A tryptophan in a surface loop is the landmark of this site on the reductase component of p-hydroxyphenylacetate 3-hydroxylase from Pseudomonadota. The site also takes in an arginine-rich helix near the N-terminus and several strands and loops. The binder is a helical minibinder of 93 residues. All structures and binding effects described here come from computation, not experiment.

Target sequence: MTQPVTDTRALRNALGRFATGIAVVTAIDPDGKPIGLTVNSFSAVSLQPALVLWCLGSASANLEAFRKASHHAINILAAEQQDISNRFATWPTDRFAGLPWHGGYGGAPVLEGCCASFEVANESEVPGGVHSIFIGRVERYGENPELAPLLFHAGQYRRLAEL

Starting binder: RDIEDFMSQEDQFELFQFFQDLLNSNDPRDQRYLEELEALFDEFGLDVDEFYDNFIFGGFSLEDFFASLNDGQLEELFFKMLDIRDRYRRDRR

Co-folded model of the target and the binder:
Amino acid sequence: MTQPVTDTRALRNALGRFATGIAVVTAIDPDGKPIGLTVNSFSAVSLQPALVLWCLGSASANLEAFRKASHHAINILAAEQQDISNRFATWPTDRFAGLPWHGGYGGAPVLEGCCASFEVANESEVPGGVHSIFIGRVERYGENPELAPLLFHAGQYRRLAEL
Amino acid sequence: RDIEDFMSQEDQFELFQFFQDLLNSNDPRDQRYLEELEALFDEFGLDVDEFYDNFIFGGFSLEDFFASLNDGQLEELFFKMLDIRDRYRRDRR
Repeated sequence: MTQPVTDTRALRNALGRFATGIAVVTAIDPDGKPIGLTVNSFSAVSLQPALVLWCLGSASANLEAFRKASHHAINILAAEQQDISNRFATWPTDRFAGLPWHGGYGGAPVLEGCCASFEVANESEVPGGVHSIFIGRVERYGENPELAPLLFHAGQYRRLAEL
Repeated sequence: RDIEDFMSQEDQFELFQFFQDLLNSNDPRDQRYLEELEALFDEFGLDVDEFYDNFIFGGFSLEDFFASLNDGQLEELFFKMLDIRDRYRRDRR
């Protein structure tokens, strides 16, 4: 199949060869309510200054709330948190009901049980087609090195294996 | 609105997994189910390419994707998607 731009499925399949972790990006909306979305677009950018990036869909109902939030949290999911990944990617009645979390720096929800978390200042934003690329300055972070990460590859959740 | 009146949390997760399985299938028989799903999205005015972009990056939930539909449309759409899933699963047994 060599069709250029009209068959995004072939491009999606090729992009899916790059394995990623899974994160939930969280913030507090202008009404003080927690919001979050599942992403697999997290990347480290720089250590000095400490910068990371992630992407959010421009058509998301919560995009403007994420833009206005001074802080986000990036919650790197552990292998056992597939249900949390699904929760923030689908349509549950209440995404945060029964979910253990605490307010981080600037109030952004930090989910418990993750293999790492990054509490970031919302520093800048760059258009990326139908997504927006957020760049955040890491102000606090944590990790749980005993927890294996949840992986995403070829459109499927995966577990880390030893070589 | 309460989506669990139309589709249980378990069904929502299974439907999401079905999309993943279908989109990654190498079986030529599955192509027709993918075409049915795409035509169904078109019938309801949903952008199939937007759905695929989200599959790669996230940052856009199923709630966001279906936000333009009213409750009646959503119920009809979900019923039809589950029918496609059920036929897909029977063909692969």

At the start, binder I3, Q12, E63 and F66 gather around the tryptophan, target W91. Binder L23, Q31 and L34 meet target R9 and R12, while the binder loop after helix 3 runs past target T38, G57, A59 and S60. Each step mutates the template, meaning the best design so far, and is compared with it. Mutated positions always belong to the binder.

Step 1, F60→D, is predicted to impair binding. The loop phenylalanine rests against target A59 and S60, whereas the aspartate only grazes target L37, G57 and H131. Binder D53 gains a salt bridge to target R12, but hydrogen bonds to target R9 and R12 disappear. In this pose, the aspartate seems to give up the ring's packing without finding a polar partner. The starting design remains the template.

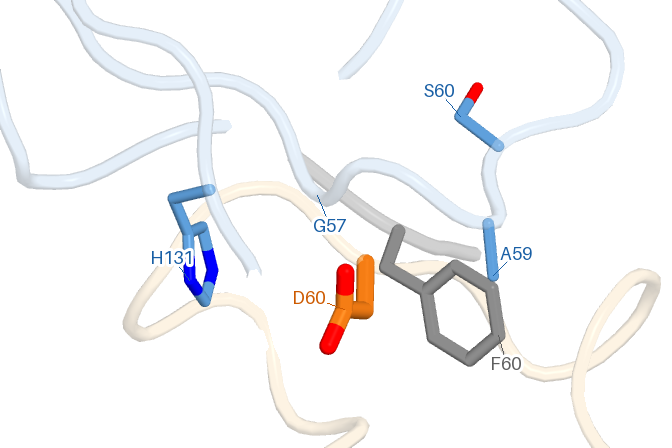
F60→D beside target G57, A59, S60 and H131, with the old side chain gray, the new one orange and target residues blue. In every panel, a dashed line is a polar contact in that particular model; a bond that most other predictions lack is treated as absent in the text.

In step 2, L23→Q + D49→Q + F60→L + D64→L is predicted to be severely damaging and is dropped. In the template, binder L23 lies against target R12, D49 hydrogen-bonds to target T8, and F60 and D64 both meet target S60. Leucine cannot supply the side-chain hydrogen bonds of D64, which may matter, but the variant's placement is too uncertain to show what changes.

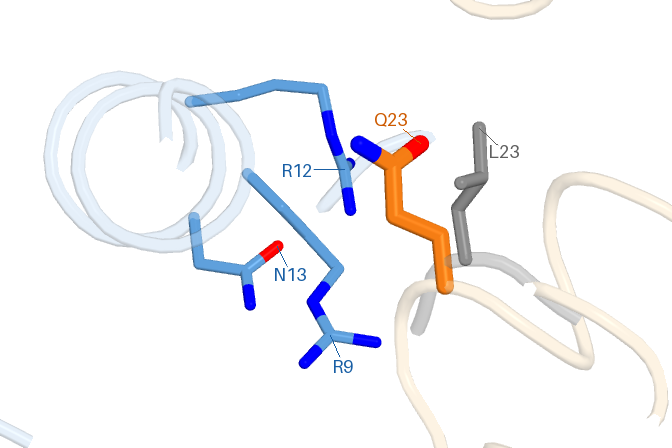
L23→Q laid onto the earlier design's pose, near target R9, R12 and N13.

Step 3 tries F78→L, which is predicted to be tolerated. The phenylalanine in helix 5 has no lasting contact with the target, while the leucine reaches target W91. This extra nonpolar contact brings no clear gain, and the template stays.

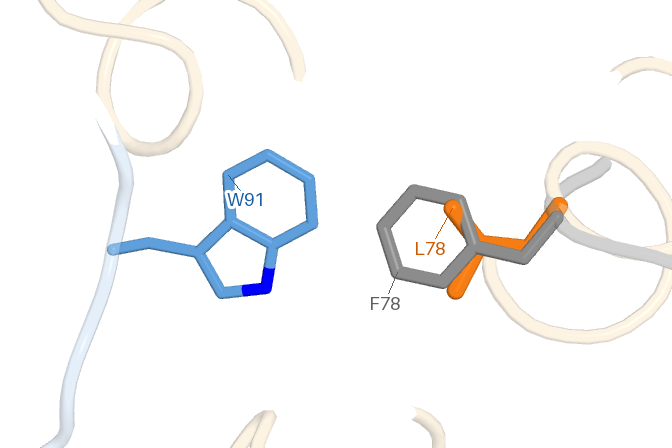
F78→L and target W91.

With Q12→Y + L23→V + D53→S + S61→E, step 4 is predicted to bind more weakly and is discarded. The mutations replace binder Q12, which hydrogen-bonds to the backbone of target W91, and S61, which bonds to target R95. They also shorten the side chains touching target R12 and V130. No reliable binding geometry emerges, so the cause is unresolved.

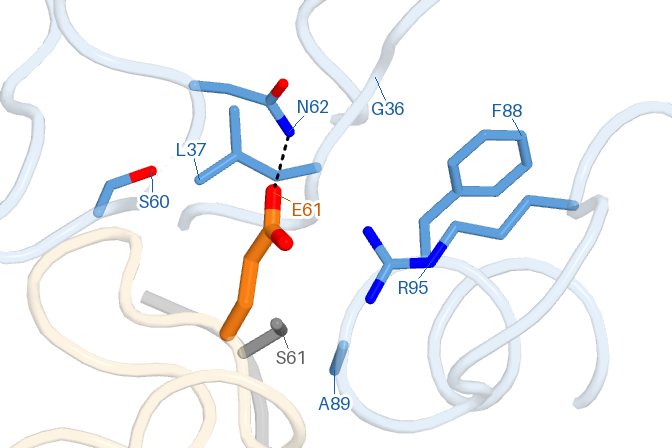
S61→E among target L37, S60, N62, F88, A89 and R95.

Step 5, Q17→N + Q20→M + D21→Y + F60→D, is predicted to improve binding and becomes the template. In helix 1, D21 only skims target Q156, but the tyrosine settles against it and makes a backbone-to-backbone hydrogen bond with target G155. Binder N17 and M20 touch the target only lightly. The pose shifts, binder N24 and N26 gain hydrogen bonds to the target's R12 backbone and N13, and D60 now bonds to target S60. The aspartate that is unfavorable alone in step 1 thus finds a partner here, although no single mutation can be credited.

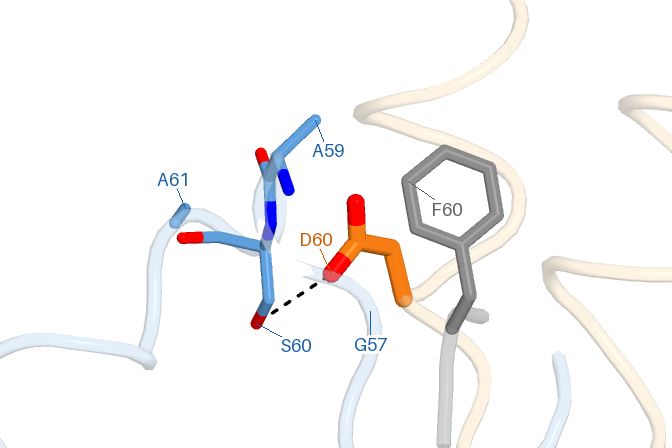
F60→D with target G57, A59, S60 and A61.

For step 6, Q9→M + Y21→N + L23→F + F57→L is predicted to bind far worse and is not kept. It removes the tyrosine facing target Q156, puts a bulky ring in place of the leucine at target R12, and alters binder F57, whose backbone bonds to target S41. Binder Q9 has only a faint contact with target T93 to lose. The variant cannot be placed with confidence, leaving these as possible causes only.

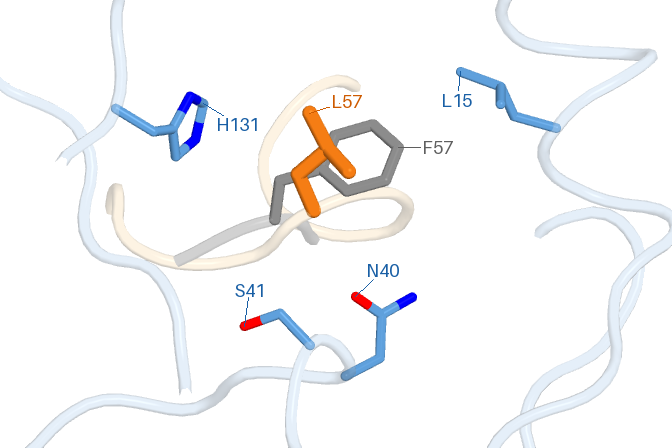
F57→L near target L15, N40, S41 and H131.

Step 7 combines N26→S + F57→L + D60→L + S61→T, and predicted binding is essentially unchanged. Binder S26 loses the asparagine's hydrogen bond to target N13, and L60 trades the bond to target S60 for packing against target A59 and S60. Binder L57 keeps the bond to target S41, as suits a main-chain interaction, while position 61 moves from target P92 to A89. New hydrogen bonds to target A89, W91 and T93 may offset the losses. The template stays.

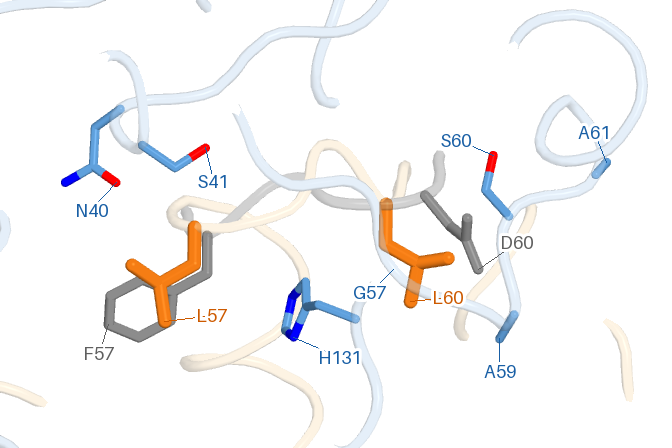
F57→L and D60→L with target N40, S41, G57, A59, S60, A61 and H131.

I3→V, in step 8, is predicted to be tolerated. Both branched side chains sit against target W91, so the isoleucine's extra carbon appears dispensable. A few contacts form elsewhere without a clear benefit, and the mutation is not adopted at this step.

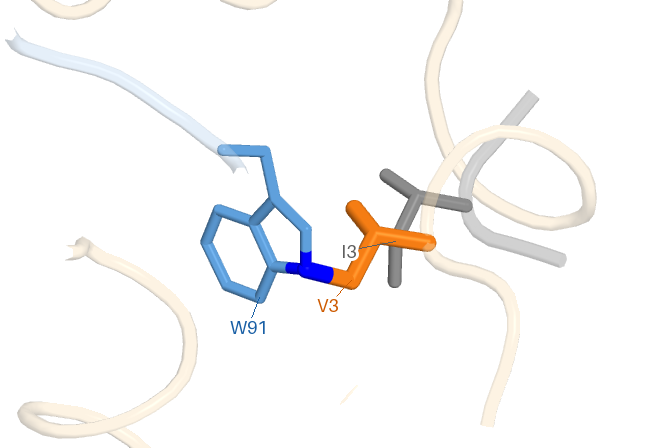
I3→V against target W91.

In step 9, N17→S + E38→D + S61→Q + E63→I is predicted to impair binding sharply and is rejected. Binder E38 in helix 2 forms a salt bridge with target R9 that the aspartate lacks, plausibly because it is too short. Binder Q61 loses the serine's contact with target P92, and I63 lies against target P92 and R95, having left W91. Position 17 stays marginal. The interface thins at both the arginine helix and the tryptophan loop.

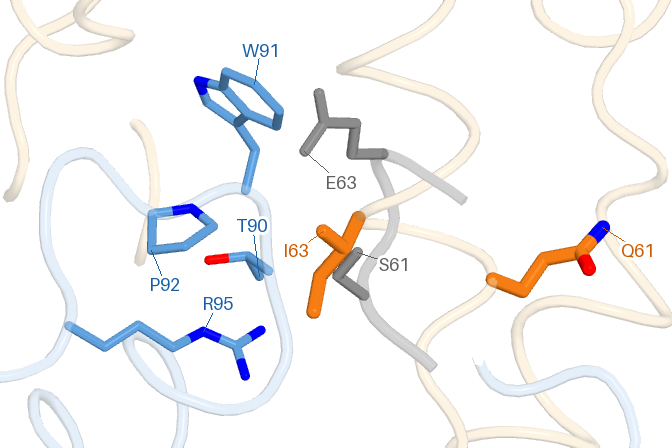
E63→I and S61→Q near target T90, W91, P92 and R95.

Step 10, I3→V + F13→D + D53→E + L62→M, is predicted to be advantageous and supplies the new template. Binder D13 keeps the phenylalanine's contact with target N86 but not R87, and E53 leans on target H131 where D53 makes a backbone hydrogen bond. Binder M62 stays on target T90, leaves W91 and bonds backbone to backbone with target A89. Binder Q9 and Q12 also engage target T90, so a closer fit along this loop may explain the gain. V3 still touches target W91 and is neutral alone, which points to the other mutations or the combination.

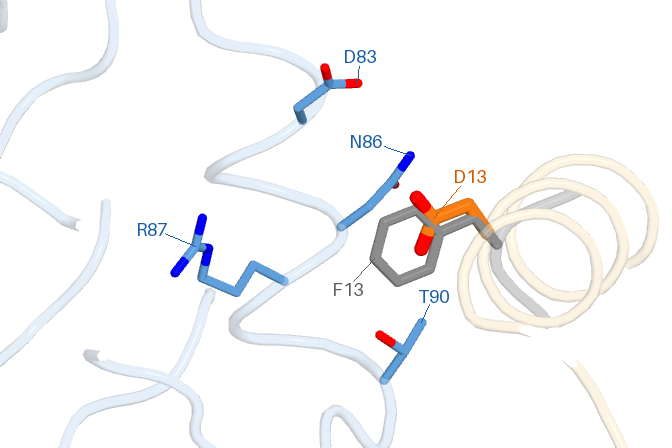
F13→D with target D83, N86, R87 and T90.

D2→S + V3→M + S25→I + F55→G, step 11, is predicted to bind worse and is set aside. Binder F55 in helix 3 contacts target I22, T38, A89 and F152, and glycine reaches none of them. Glycine also tends to destabilize helices. Binder S2 loses the aspartate's hydrogen bond to target T93, and the pose shifts. These changes appear to outweigh M3 extending from target W91 to P92 and the I25 backbone bonding to target N13.

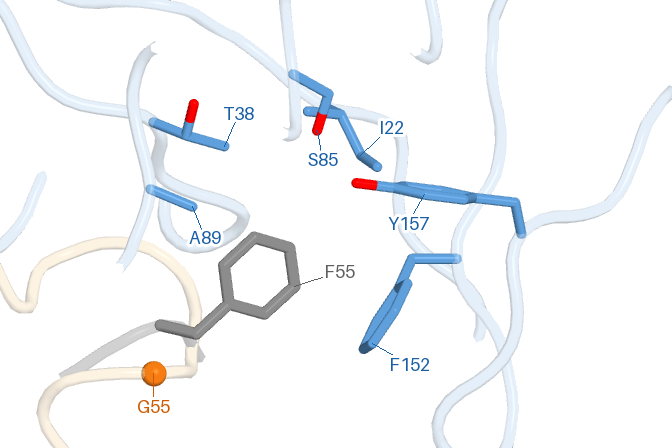
F55→G amid target I22, T38, S85, A89, F152 and Y157.

Step 12, Y52→R + I56→V + G59→V + S61→D, is predicted to be highly damaging and is discarded. In the template, binder Y52 lies against target R12, I56 against target N40 and F152, and S61 against target A89. An arginine at 52 could repel target R12, and valine could crowd the turn where binder G59 skirts target L37, L56 and G57. Both ideas are tentative because the modelled complex is unreliable.

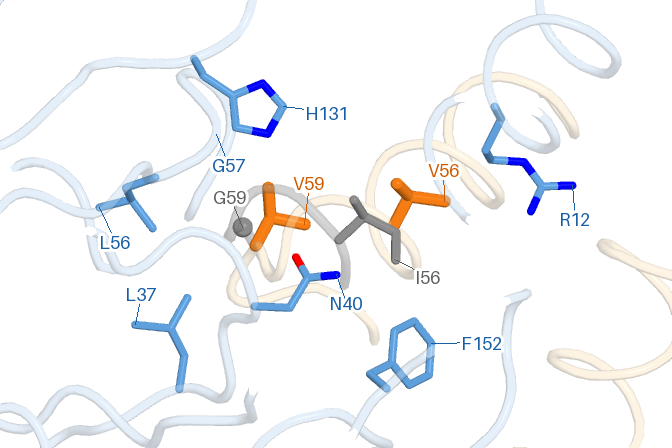
G59→V and I56→V near target R12, L37, N40, L56, G57, H131 and F152.

With R1→N + N17→L + Y21→A + E53→K, step 13 is predicted to bind more weakly, so the template stands. Binder A21 keeps the backbone bond to target G155 but loses the contact with Q156, suggesting that the tyrosine ring's contribution is packing. Binder K53 moves from target H131 to V130, and position 1 loses its slight touch on target W91. Binder L17 gains a firmer contact with target Y157, apparently not enough to compensate.

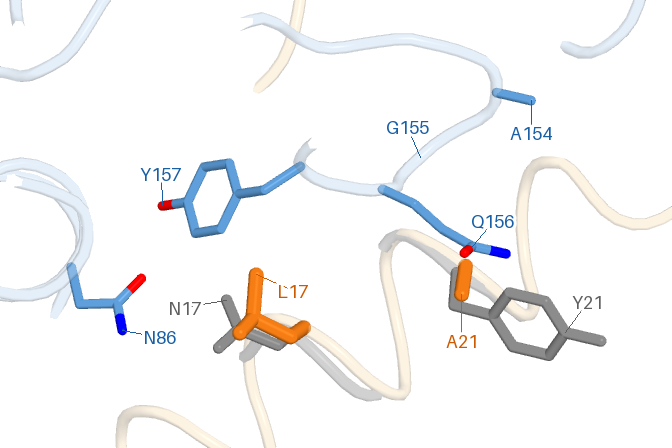
Y21→A and N17→L beside target N86, A154, G155, Q156 and Y157.

In step 14, V3→I + Q9→E + N17→A + E63→N is predicted to bind much worse and is dropped. Binder E63 hydrogen-bonds to target W91 and forms a salt bridge with target R95, whereas the shorter, neutral asparagine only rests on target P92. Binder E9 reaches target W91 but gives up the glutamine's bond to T90, I3 drifts off the target, and A17 remains peripheral. Lost polar anchoring along the tryptophan loop is a plausible cause.

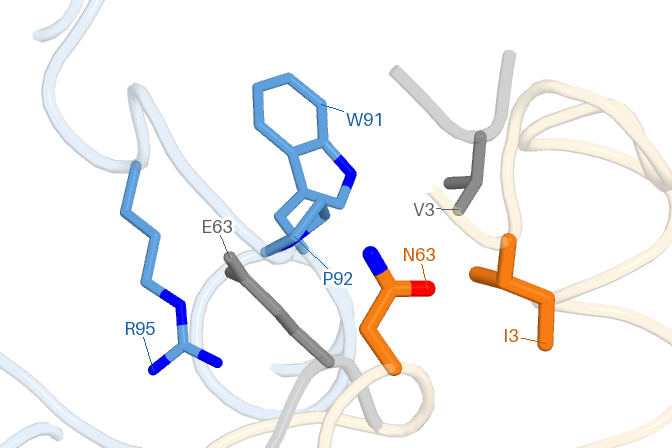
E63→N and V3→I around target W91, P92 and R95.

Step 15, Q9→F + L23→M + N24→D + E53→P, is predicted to impair binding greatly and is not kept. Binder N24 hydrogen-bonds to the backbones of target R12 and G155. Aspartate loses both, probably because it cannot donate as an amide does. Binder M23 loosens the leucine's hold on target R12, and F9 exchanges target T90 and P92 for R87. The proline leaves target H131 and may distort helix 3.

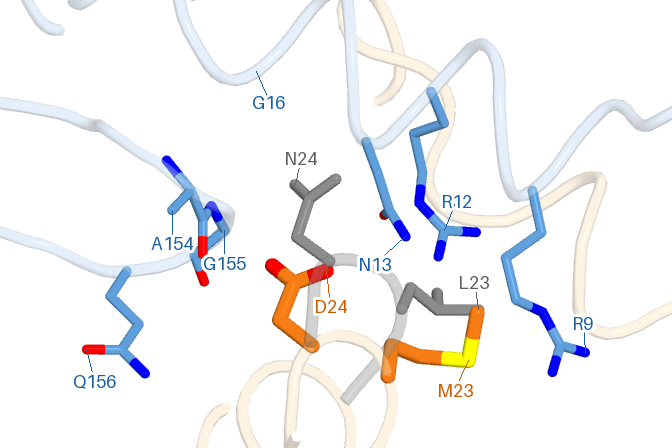
N24→D and L23→M with target R9, R12, N13, G16, A154, G155 and Q156.

F16→L, step 16, is predicted to bind more tightly and becomes the template. In helix 1, the phenylalanine touches target A89 and T90, and the leucine only T90. Binder I56 gains a backbone bond with target N40, and binder N26 and D49 settle against target N13 and T8, while binder F55 loses target I22, T38 and F152. The smaller side chain may let the binder seat differently, though the local contacts do not explain the gain.

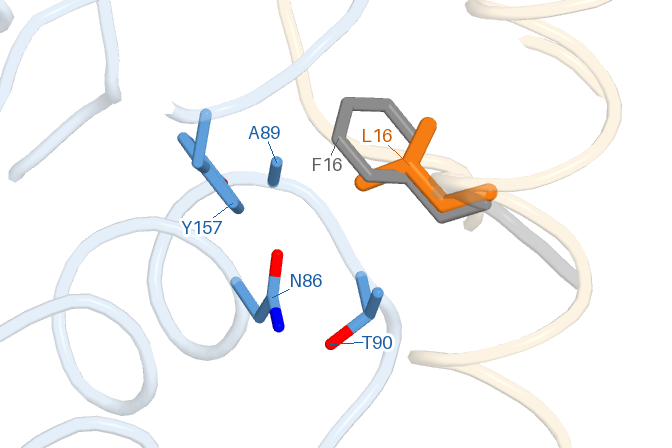
F16→L near target N86, A89, T90 and Y157.

For step 17, L34→V + G59→N + G72→A + F78→L is predicted to be damaging, and the template is retained. Binder V34 keeps the contact with target R9, N59 brushes the target's strands much as glycine does, and position 72 stays clear of the target. Binder L78 again reaches target W91. Contacts with target N13 and P92 fade as others form, and the cause of the decline is unclear.

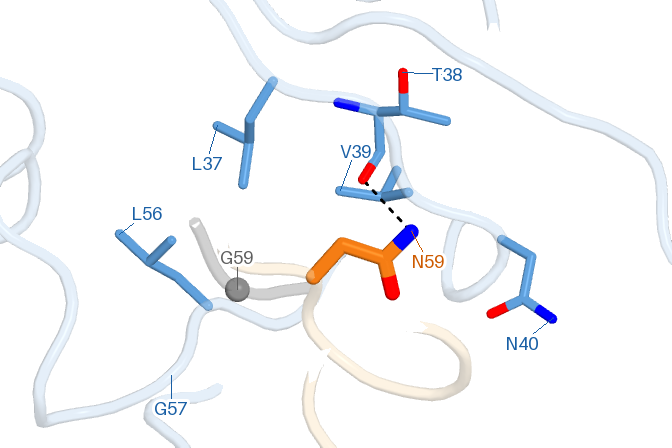
G59→N alongside target L37, T38, V39, N40, L56 and G57.

The best design overall is that of step 16, carrying I3→V + F13→D + F16→L + Q17→N + Q20→M + D21→Y + D53→E + F60→D + L62→M. It is predicted to bind far better than the start, with a confidently modelled interface.

Final binder: RDVEDFMSQEDQDELLNFFMYLLNSNDPRDQRYLEELEALFDEFGLDVDEFYENFIFGGDSMEDFFASLNDGQLEELFFKMLDIRDRYRRDRR

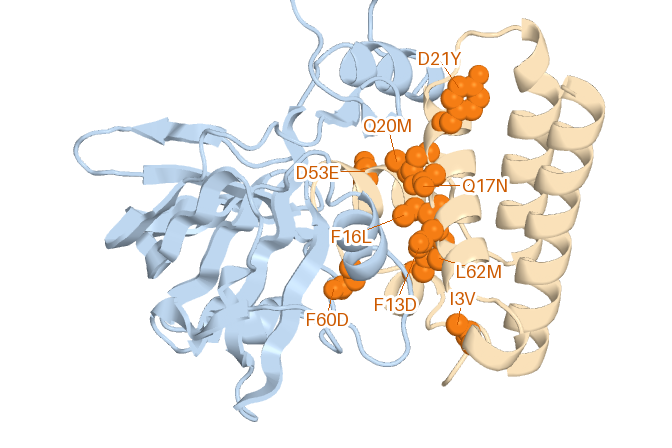
The whole final complex, with the target pale blue, the binder pale orange and side chains that differ from the start as orange spheres.

The predictions favor a binder that surrounds target T90 and W91 with moderate nonpolar side chains at positions 3, 16 and 62, backed by glutamines at 9 and 12 and glutamate at 63. Leucine over phenylalanine at 16 is the only gain traced to a single mutation. At the target's arginine helix, they favor leucine at 23, tyrosine at 52 and acids at 38 and 49. At target G155 and Q156, they favor tyrosine at 21 and a hydrogen-bond donor such as asparagine at 24. Binder residues 56 to 58 hold the target through their backbone, while position 60 accepts aspartate or leucine depending on its surroundings.

The predictions disfavor shortening E38, removing the charge at 63, replacing L23 or Y21, making 24 acidic, putting glycine at 55 or proline at 53 in helix 3, and adding a side chain at 59. These cautions come from combined mutations, so each is less certain individually.